The target is a nuclear transport factor 2 family protein from Streptomyces.

Target sequence: MTLDFSSVIDLPPMTVPLDEYVQVLGQAFAPFSATHHTITGHVIEIDGDRATLHAHVRAEHWVPTERAGGGPDRWLVIGFYDNEAIRTPQGWRLSSVKLTATHQENAHLPGPAPVT

Starting nanobody, numbered sequentially along its chain: EVQLVESGGGLVEAGGSLRLSCVASGLLFRYFSMAWFRQVPGQEREFVSHIRPYDGATYYADSVKGRFTISRDNAKNAMYLQMNELKPDDTAVYYCAAAFGGKYGPYRPSSYGFWGQGTQVTVSS

Predicted starting complex, target first:
């Protein structure tokens, strides 16, 4: 499974085993005190055993007050998902997830990046 | 449950060396950026060093460049800080921290969601 969050994090697209995917995202989001993700405007195209999914996203994440240190506490991401899925005997499964951020507020909250 | 545990702190004379270790349990360590911060009582936490997952790219505060070396060992879920040419100004509690990516500023404590309890480093003159 391919994860491409390179528009919001300083990491290249990565291939993650399906059994680690949920755990990685769980650990990535665990430090936030609250999250709200709104996904709308789904466009789904099916071509045999493959599908593409396009949707708008508004994702909000809050950090605990102590972590904010008197500064802003909400990380906002506005953008799009462009995902791929494959049909299996057990049904459809995601094979690729790509987030393209078009706007962010407080983008330092998800983690550090090199300053240079 | 994610736990970061620092070790290797102690008392050392100026000009000496120490090696700090941070062992991460319960974390999918290879996917996380790792950092060292330090704190003197009554002051805010100060950025020391950062190492990225995957390519292992490193960043250092200007005050420690050339003296400190950060490294990681994904097989052991461990990060290290080799501290050489220690000065009394390096005296602090050293903290291990972890974060999942980010595009801005490794120097901000608010960018890190997981923290250890710290290990004391004391440099005598």
């Amino acid at each position: 499974m391919t994860l491409d969050f390179s528009s919001v994090i300083d990491l290249p697209p990565m291939t993650v085993p399906l059994d680690e995917y949920v755990q990685v995202l769980g650990q990535a989001f665990a430090p936030f005190s609250a999250t709200h993700h709104t996904i709308t405007g789904h466009v789904i195209e099916i071509d045999g055993d493959r599908a593409t999914l396009h949707a708008h996203v508004r994702a909000e994440h809050w950090v605990p007050t102590e972590r904010a240190g008197g500064g802003p506490d909400r990380w906002l991401v506005i953008g799009f998902y462009d995902n791929e899925a494959i049909r299996t005997p057990q049904g459809w499964r995601l094979s690729s997830v790509k987030l393209t951020a078009t706007h962010q507020e407080n983008a330092h909250l998800p983690g550090p990046a090199p300053v240079t | 449950e994610v736990q970061l545990v620092e070790s290797g702190g102690g008392l050392v004379e100026a000009g000496g060396s120490l090696r700090l270790s941070c062992v991460a349990s319960g974390l999918l360590f290879r996917y996380f950026s790792m950092a060292w911060f330090r704190q003197v009582p009554g002051q805010e936490r100060e950025f020391v060093s950062h190492i990225r997952p995957y390519d292992g790219a490193t960043y250092y505060a200007d005050s420690v460049k050339g003296r400190f070396t950060i490294s990681r060992d994904n097989a052991k879920n461990a990060m290290y800080l080799q501290m050489n040419e220690l000065k009394p100004d390096d005296t602090a509690v050293y903290y291990c921290a972890a974060a999942f990516g980010g595009k801005y500023g490794p120097y901000r404590p608010s960018s890190y969601g997981f923290w250890g309890q710290g290990t004391q480093v004391t440099v005598s003159s």

Every structure and every change in binding described here is a computed prediction, not a measurement.

The first variant swaps the binder's leucine 27 to threonine, tyrosine 59 to leucine and lysine 103 to isoleucine. Leu27 grazes the target's Gln27, Tyr59 rests on its Val115, and Lys103 lies along its Ser7 to Ile9, hydrogen bonding to its Ser6 backbone. The predicted verdict is strongly destabilizing for binding. No reliable pose emerges, so the cause is unclear, though isoleucine cannot make lysine's side-chain hydrogen bond.

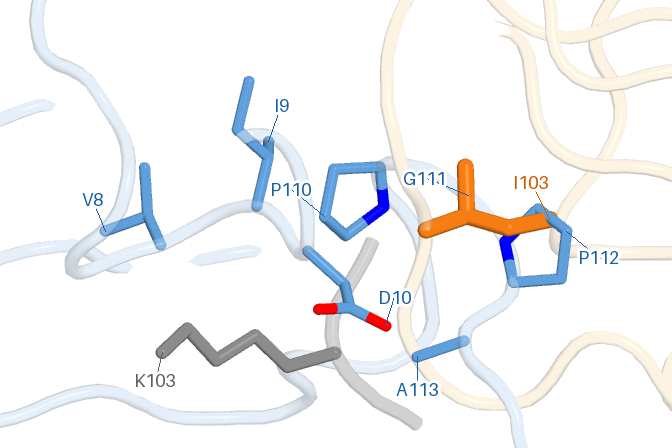
Lysine 103 to isoleucine, overlaid on the earlier pose near the target's Val8, Ile9 and Asp10, with the old side chain gray, the new one orange and the target blue. Dashes in these pictures mark polar contacts in a single prediction; the text counts only contacts that most of the models share.

Again from the starting design, arginine 30 goes to aspartate, phenylalanine 32 to leucine and glycine 101 to tryptophan. Arg30 forms a salt bridge with the target's Glu20, Phe32 leans on its Gln27, and Gly101 bonds backbone to backbone with its Gly111. The computed consequence for complex formation is a loss. Trp101 reaches the target's Ile9, Ala28, Phe29 and Trp75, but the pose moves and the other two positions lose contact. Aspartate is probably a poor neighbor for the acidic glutamate.

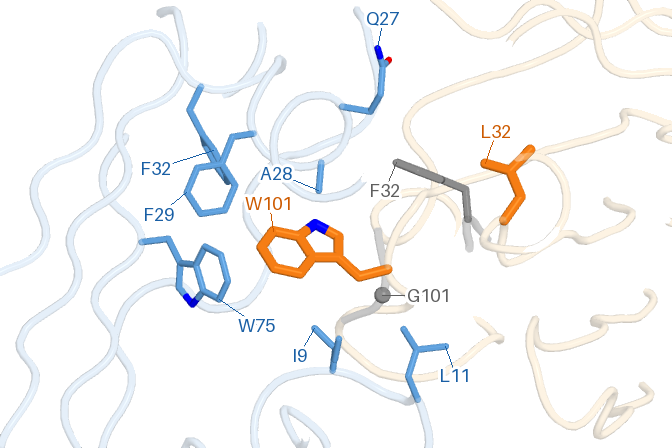
Glycine 101 to tryptophan and phenylalanine 32 to leucine, with the target's Ile9, Gln27, Phe29 and Trp75.

Next come glycine 26 to isoleucine and tyrosine 31 to arginine. In CDR1, the Gly26 backbone bonds to the target's Gln27, while Tyr31 covers its Met14, Val16 and Val24 and hydrogen bonds to its Glu20. Relative to the running best, the swaps greatly weaken the predicted association. The binder finds no dependable pose, perhaps because a charged chain replaces a ring on a greasy patch.

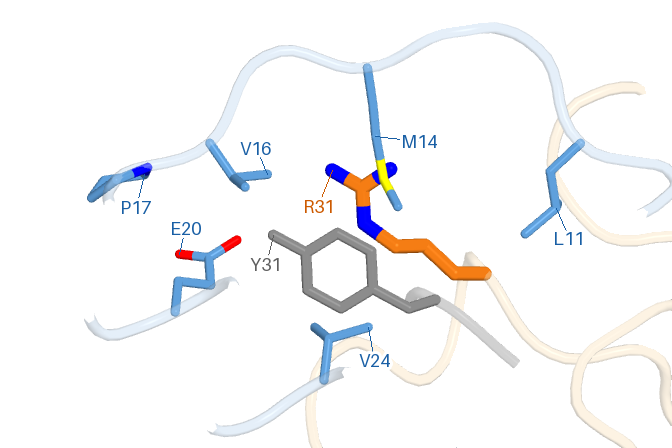
Tyrosine 31 to arginine, with the target's Met14, Val16, Glu20 and Val24.

In CDR3, a variant changes alanine 99 to glutamine, serine 110 to leucine and glycine 113 to isoleucine. Ser110 touches the target's Arg67 and bonds to it through the backbone; the other two only skim the target. In the prediction, this looks like neither a better nor a worse binder, and the running best stays. Leu110 meets the target's Pro112 and Ile113 its Ala28 and Pro31, but the pose shifts and the binder's Lys103 leaves its earlier partners. Gains and losses may cancel.

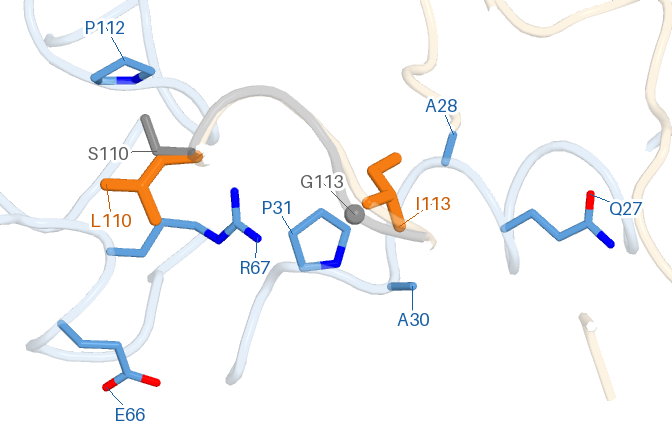
Serine 110 to leucine and glycine 113 to isoleucine, with the old binder overlaid on the new pose near the target's Pro31, Arg67 and Pro112.

Another CDR3 variant swaps glycine 102 to valine and lysine 103 to arginine. Gly102 only brushes the target's loops, and Lys103 lies along its Ser6 to Ile9. Under these swaps, predicted affinity moves upward, and the variant becomes the running best. In a shifted pose, Val102 packs against the target's Asp10 and bonds to it through the backbone, while Arg103 lies on its Trp75 and bonds to its Ala107 backbone. Arginine's flat, charged tip suits an aromatic face, though either swap could supply the gain.

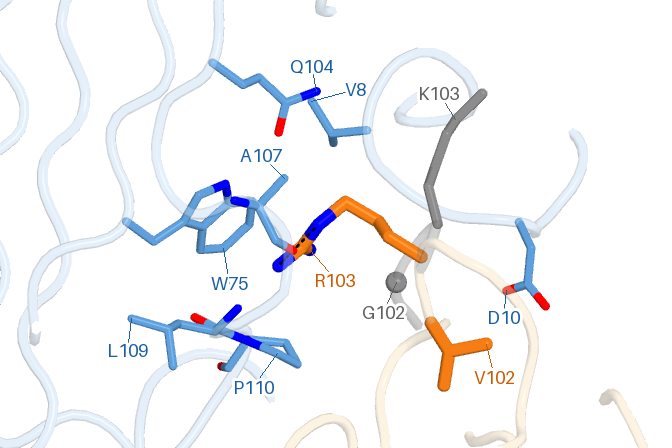
Lysine 103 to arginine and glycine 102 to valine, with the target's Asp10, Trp75 and Ala107.

On this new base, tyrosine 59 goes to histidine, arginine 108 to asparagine and serine 111 to glutamine. Arg108 grazes the target's His108, and the others now have no lasting contact. The modelled verdict is stabilizing for binding, and all three swaps carry forward. Gln111 hydrogen bonds to the backbone of the target's Ala107 and His108, while His59 and Asn108 touch little or nothing. Glutamine's longer reach is the likeliest explanation.

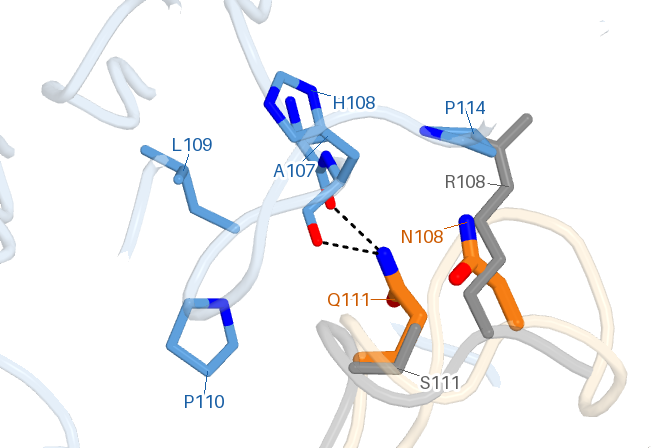
Serine 111 to glutamine and arginine 108 to asparagine, with the target's Ala107, His108 and Pro114.

The next swaps are phenylalanine 32 to leucine and tyrosine 54 to aspartate. Phe32 rests on the target's Gln27, and Tyr54, in CDR2, on its Pro12 and Met14. The predicted consequence for the complex is a loss. Leu32 hardly reaches the glutamine, Asp54 keeps only the proline, and the binder's Arg52 loses its salt bridge to the target's Asp10. The smaller side chains probably cover too little surface.

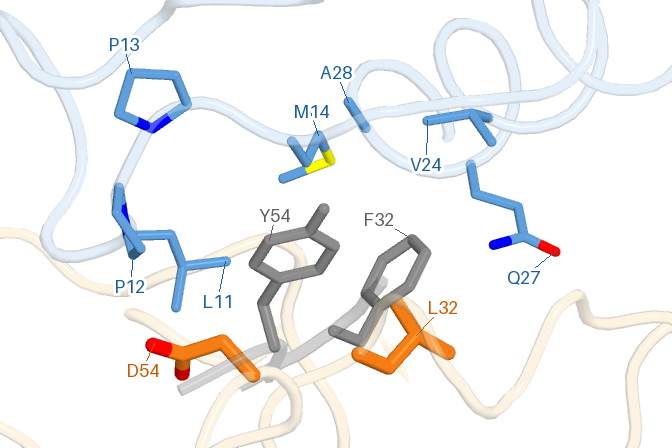
Tyrosine 54 to aspartate and phenylalanine 32 to leucine, with the target's Pro12, Met14 and Gln27.

A further variant takes tyrosine 54 to arginine, histidine 59 back to tyrosine and tyrosine 104 to lysine. Tyr54 sits on the target's Pro12 and Met14, His59 is free, and Tyr104 contacts its Ala107 and His108. Relative to the running best, the swaps strengthen the computed association, and all are kept. Arg54 hydrogen bonds to the target's Thr15 backbone, Lys104 retains its Ala107, and Tyr59 stays free. A long hydrogen-bond donor may suit that strand better than a ring does.

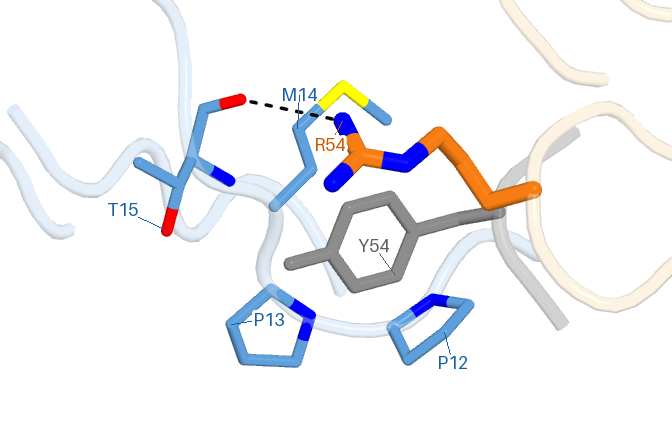
Tyrosine 54 to arginine, with the target's Pro12, Met14 and Thr15.

From there, serine 33 goes to proline, arginine 54 to histidine and arginine 103 to lysine. Ser33 skims the target's Leu11 and Arg54 bonds to its Thr15. Arg103 packs on its Val8, Trp75 and Ala107, bonding to the backbone of its Ala107 and Leu109. This is predicted to be a much worse binder than the running best. Pro33 settles on the leucine and Lys103 keeps most contacts, but His54 gives up the threonine bond for the target's Pro12. That loss, with the broken salt bridge at the binder's Arg30, may contribute.

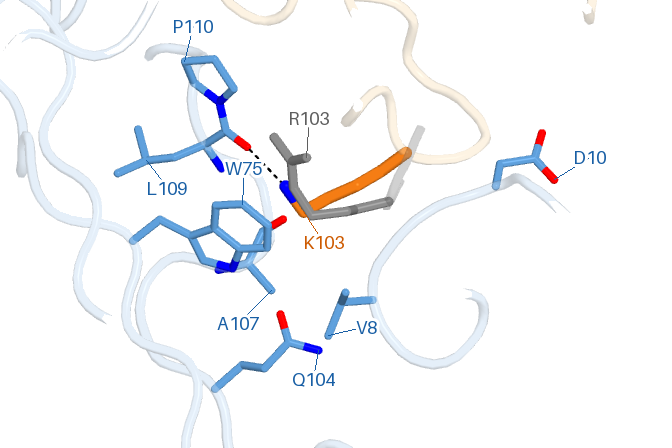
Arginine 103 to lysine, with the target's Val8, Trp75, Ala107 and Leu109.

Back in CDR1, arginine 30 becomes histidine and phenylalanine 32 becomes asparagine. Arg30 pairs with the target's Glu20, and Phe32 packs against its Gln27 and Ala28. Under these swaps, expected affinity moves downward. Both new residues only graze the helix. Histidine is shorter and mostly uncharged, and asparagine lacks a broad nonpolar face, so each probably gives something up.

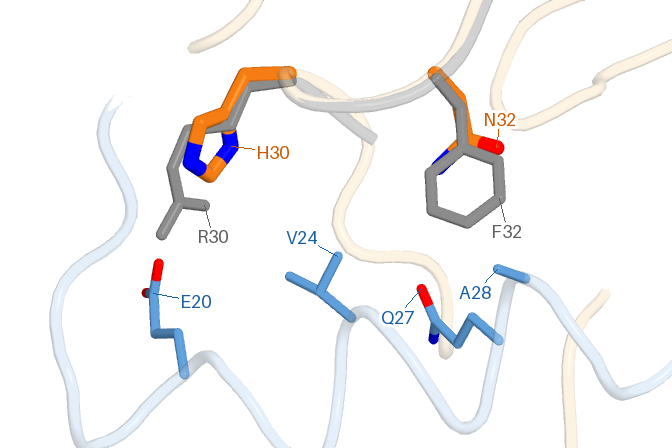
Phenylalanine 32 to asparagine and arginine 30 to histidine, with the target's Glu20, Gln27 and Ala28.

Another variant swaps leucine 28 to methionine, tyrosine 112 to phenylalanine and phenylalanine 114 to isoleucine. Leu28 packs on the target's Gln23 and Val24, Tyr112 brushes its Arg67 and Pro110, and Phe114 covers its Gln27, Ala30 and Pro31. The computed verdict is strongly destabilizing for binding. Met28 keeps leucine's contacts and Phe112 remains marginal, but Ile114 nearly leaves the surface. Losing the ring at 114 is the most visible suspect.

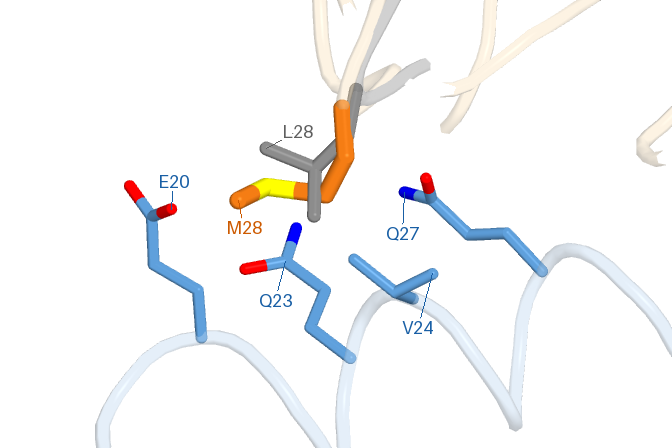
Leucine 28 to methionine, with the target's Glu20, Gln23, Val24 and Gln27.

Two swaps then restore starting residues: arginine 54 to tyrosine and valine 102 to glycine. Arg54 bonds to the target's Thr15 backbone, and Val102 holds its Asp10. The modelled consequence for complex formation is a large loss. Tyr54 rests on the target's Pro12, and Gly102 only skims its Ile9 to Leu11. Valine may help hold CDR3 in a shape that pairs with the target's backbone, though the two effects cannot be separated.

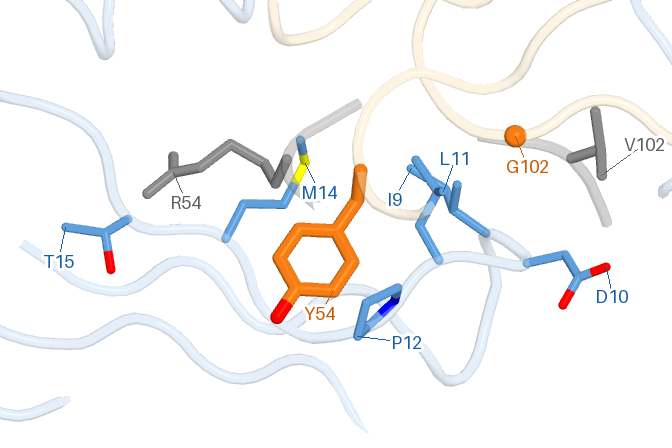
Valine 102 to glycine and arginine 54 to tyrosine, with the target's Asp10, Pro12 and Thr15.

Next, leucine 28 goes to phenylalanine, arginine 30 to phenylalanine and arginine 52 to proline. Leu28 lies on the target's Gln23 and Val24, Arg30 pairs with its Glu20, and Arg52 bonds to its Asp10 backbone and touches its Leu11. Relative to the running best, the predicted association is far weaker. Phe28 spreads across the helix, but Phe30 and Pro52 lose contact. The extra packing apparently cannot replace the arginines' polar interactions.

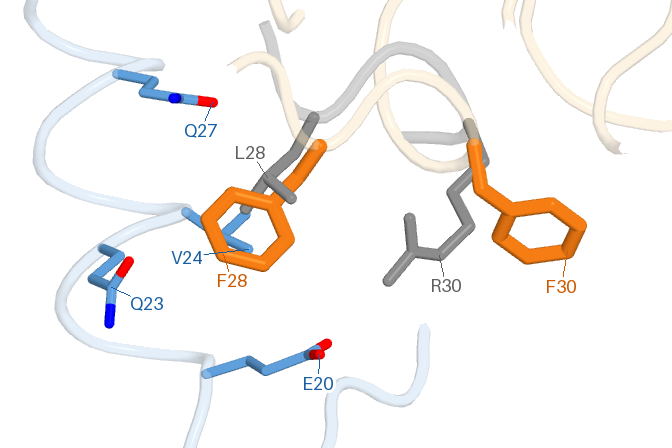
Leucine 28 to phenylalanine and arginine 30 to phenylalanine, with the target's Glu20, Gln23 and Val24.

The following variant changes leucine 28 to lysine, serine 33 to asparagine and glycine 101 to aspartate. Leu28 packs on the target's helix, while Ser33 and Gly101 sit loosely near its Leu11. It looks, in the prediction, like a much worse binder. Lys28 adds a hydrogen bond to the target's Gln23, Asn33 has no stable contact, and Asp101 presses on its Ile9. A charge against that nonpolar residue may disturb the binder's neighboring Val102, which loses its backbone pairing with the target's Asp10.

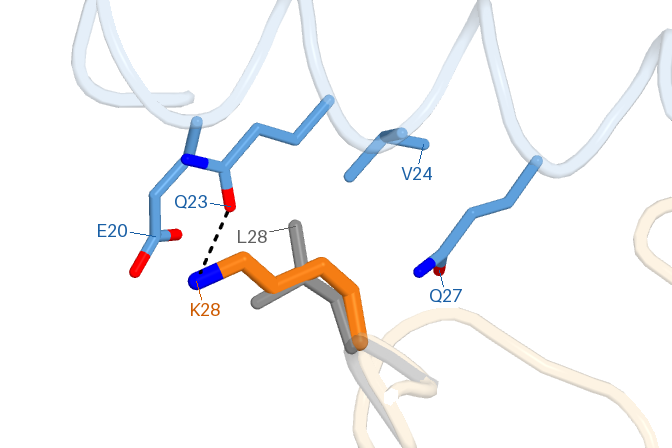
Leucine 28 to lysine, with the target's Gln23, Val24 and Gln27.

Then come leucine 27 to valine, tyrosine 31 to asparagine and arginine 52 to lysine. Leu27 touches the target's Gln27, Tyr31 spans its Val16, Glu20 and Val24, and Arg52 holds its Asp10 and Leu11. Under these swaps, computed affinity falls. Val27 and Lys52 preserve their contacts, the lysine even adding a salt bridge, but Asn31 keeps only the target's Val24. The missing tyrosine is the likeliest cause.

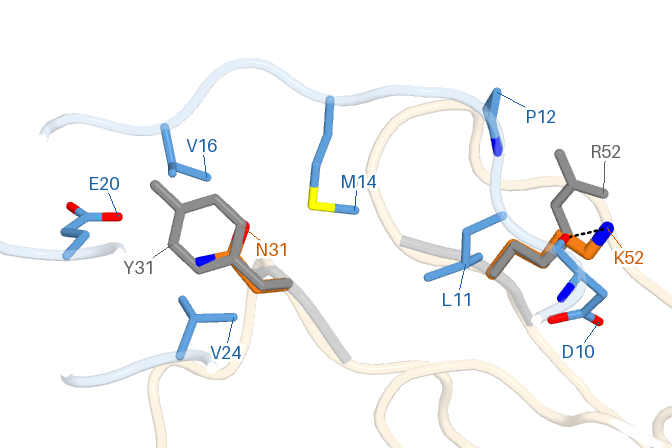
Tyrosine 31 to asparagine and arginine 52 to lysine, with the target's Asp10, Val16, Glu20 and Val24.

Another variant takes leucine 28 to serine, glutamine 111 to asparagine and glycine 113 to isoleucine. Leu28 covers the target's Gln23 and Val24, Gln111 bonds to its Ala107 and His108, and the Gly113 backbone bonds to its Arg67. The predicted verdict is destabilizing for binding. Ser28 trades packing for a hydrogen bond to the target's Gln27, and Ile113 trades its bond for packing on the target's Ala28 and Pro31. Asn111 loses contact, probably because it is one carbon shorter.

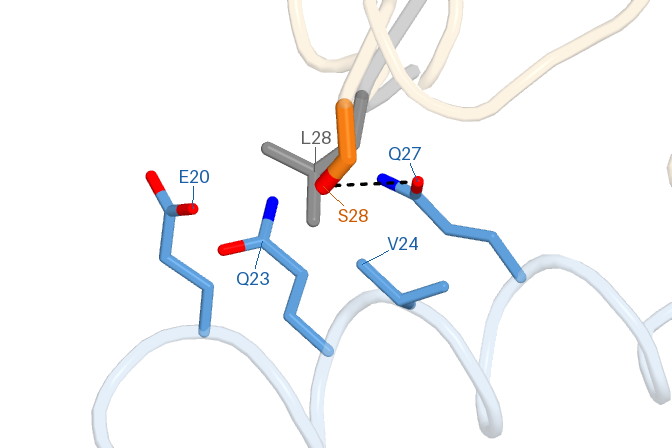
Leucine 28 to serine, with the target's Gln23, Val24 and Gln27.

The next swaps are leucine 27 to tyrosine, tyrosine 31 to aspartate and tyrosine 112 to phenylalanine. Leu27 rests on the target's Gln27, Tyr31 packs against and bonds to its Glu20, and Tyr112 grazes its Arg67 and Pro110. The expected consequence for the complex is a large loss. No trustworthy pose forms, so the reason is uncertain, but Asp31 would remove the ring and put a negative charge beside the glutamate.

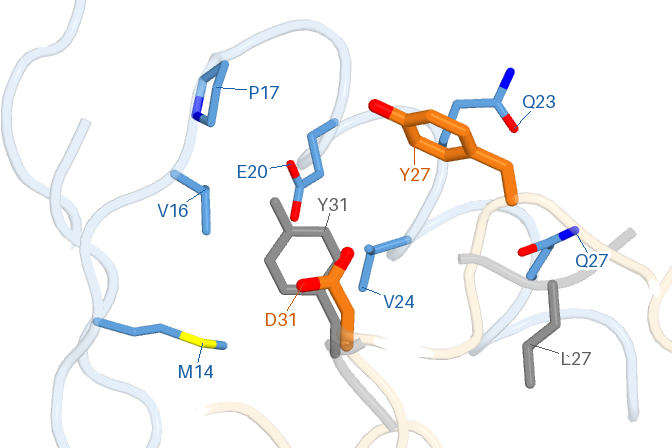
Tyrosine 31 to aspartate and leucine 27 to tyrosine, with the target's Val16, Glu20, Val24 and Gln27.

In CDR3, phenylalanine 100 goes to leucine, valine 102 to threonine and arginine 103 to aspartate. Phe100 nestles among the target's Phe5, Ile9, Met14, Val24 and Ala28, Val102 holds its Asp10, and Arg103 lies on its Trp75. Relative to the running best, the modelled association weakens sharply. The pose shifts, Leu100 touches only the target's Leu11 and Val24, and Thr102 and Asp103 barely reach its Asp10. Lost hydrophobic bulk and a reversed charge could both contribute.

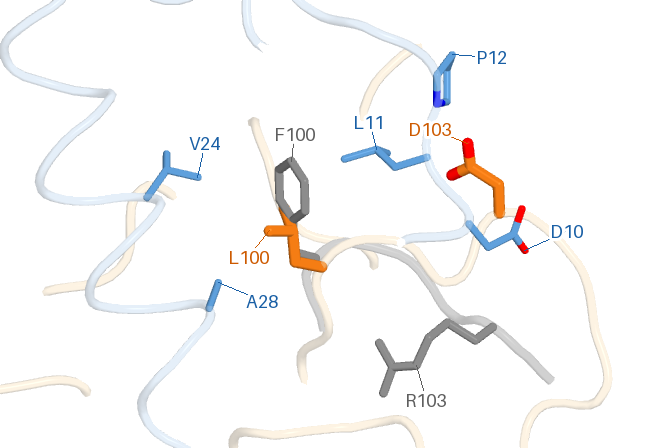
Arginine 103 to aspartate and phenylalanine 100 to leucine, with the old binder overlaid on the new pose near the target's Asp10, Leu11 and Val24.

The best design overall differs from the start by Arg54, Val102, Arg103, Lys104, Asn108 and Gln111. It has a confidently modelled interface and is predicted to bind far better than the starting nanobody.

Final sequence: EVQLVESGGGLVEAGGSLRLSCVASGLLFRYFSMAWFRQVPGQEREFVSHIRPRDGATYYADSVKGRFTISRDNAKNAMYLQMNELKPDDTAVYYCAAAFGVRKGPYNPSQYGFWGQGTQVTVSS

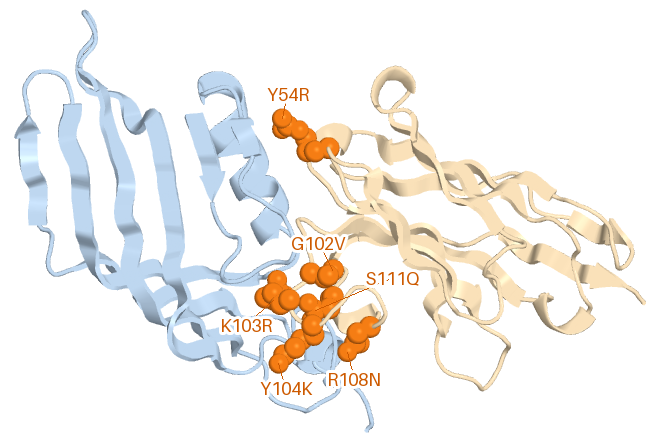
The whole final complex, with the target pale blue, the binder pale orange and side chains that differ from the start as orange spheres.

Since the swaps come in groups, the preference at any one position is an inference. Along the target's helical face, the predictions favor a binder with leucine at 28 on Gln23 and Val24, arginine at 30 to pair with Glu20, and aromatic rings at 31, 32 and 114. They also favor the binder's Phe100 in the hydrophobic patch around the target's Ile9, Met14 and Val24.

Elsewhere, the predictions favor side chains that support hydrogen bonds to the target's backbone. The binder's Arg52 and Val102 engage the target's Asp10, its Arg54 reaches Thr15, its Arg103 lies on Trp75 while bonding to Ala107 and Leu109, and its Gln111 reaches Ala107 and His108.

They disfavor acidic residues near the target's Glu20 or Asp10, smaller replacements for the interface rings, shorter side chains at the binder's 54, 103 and 111, and bulk or charge at its Gly101. New contacts offer little predicted benefit when they come at the expense of these anchors.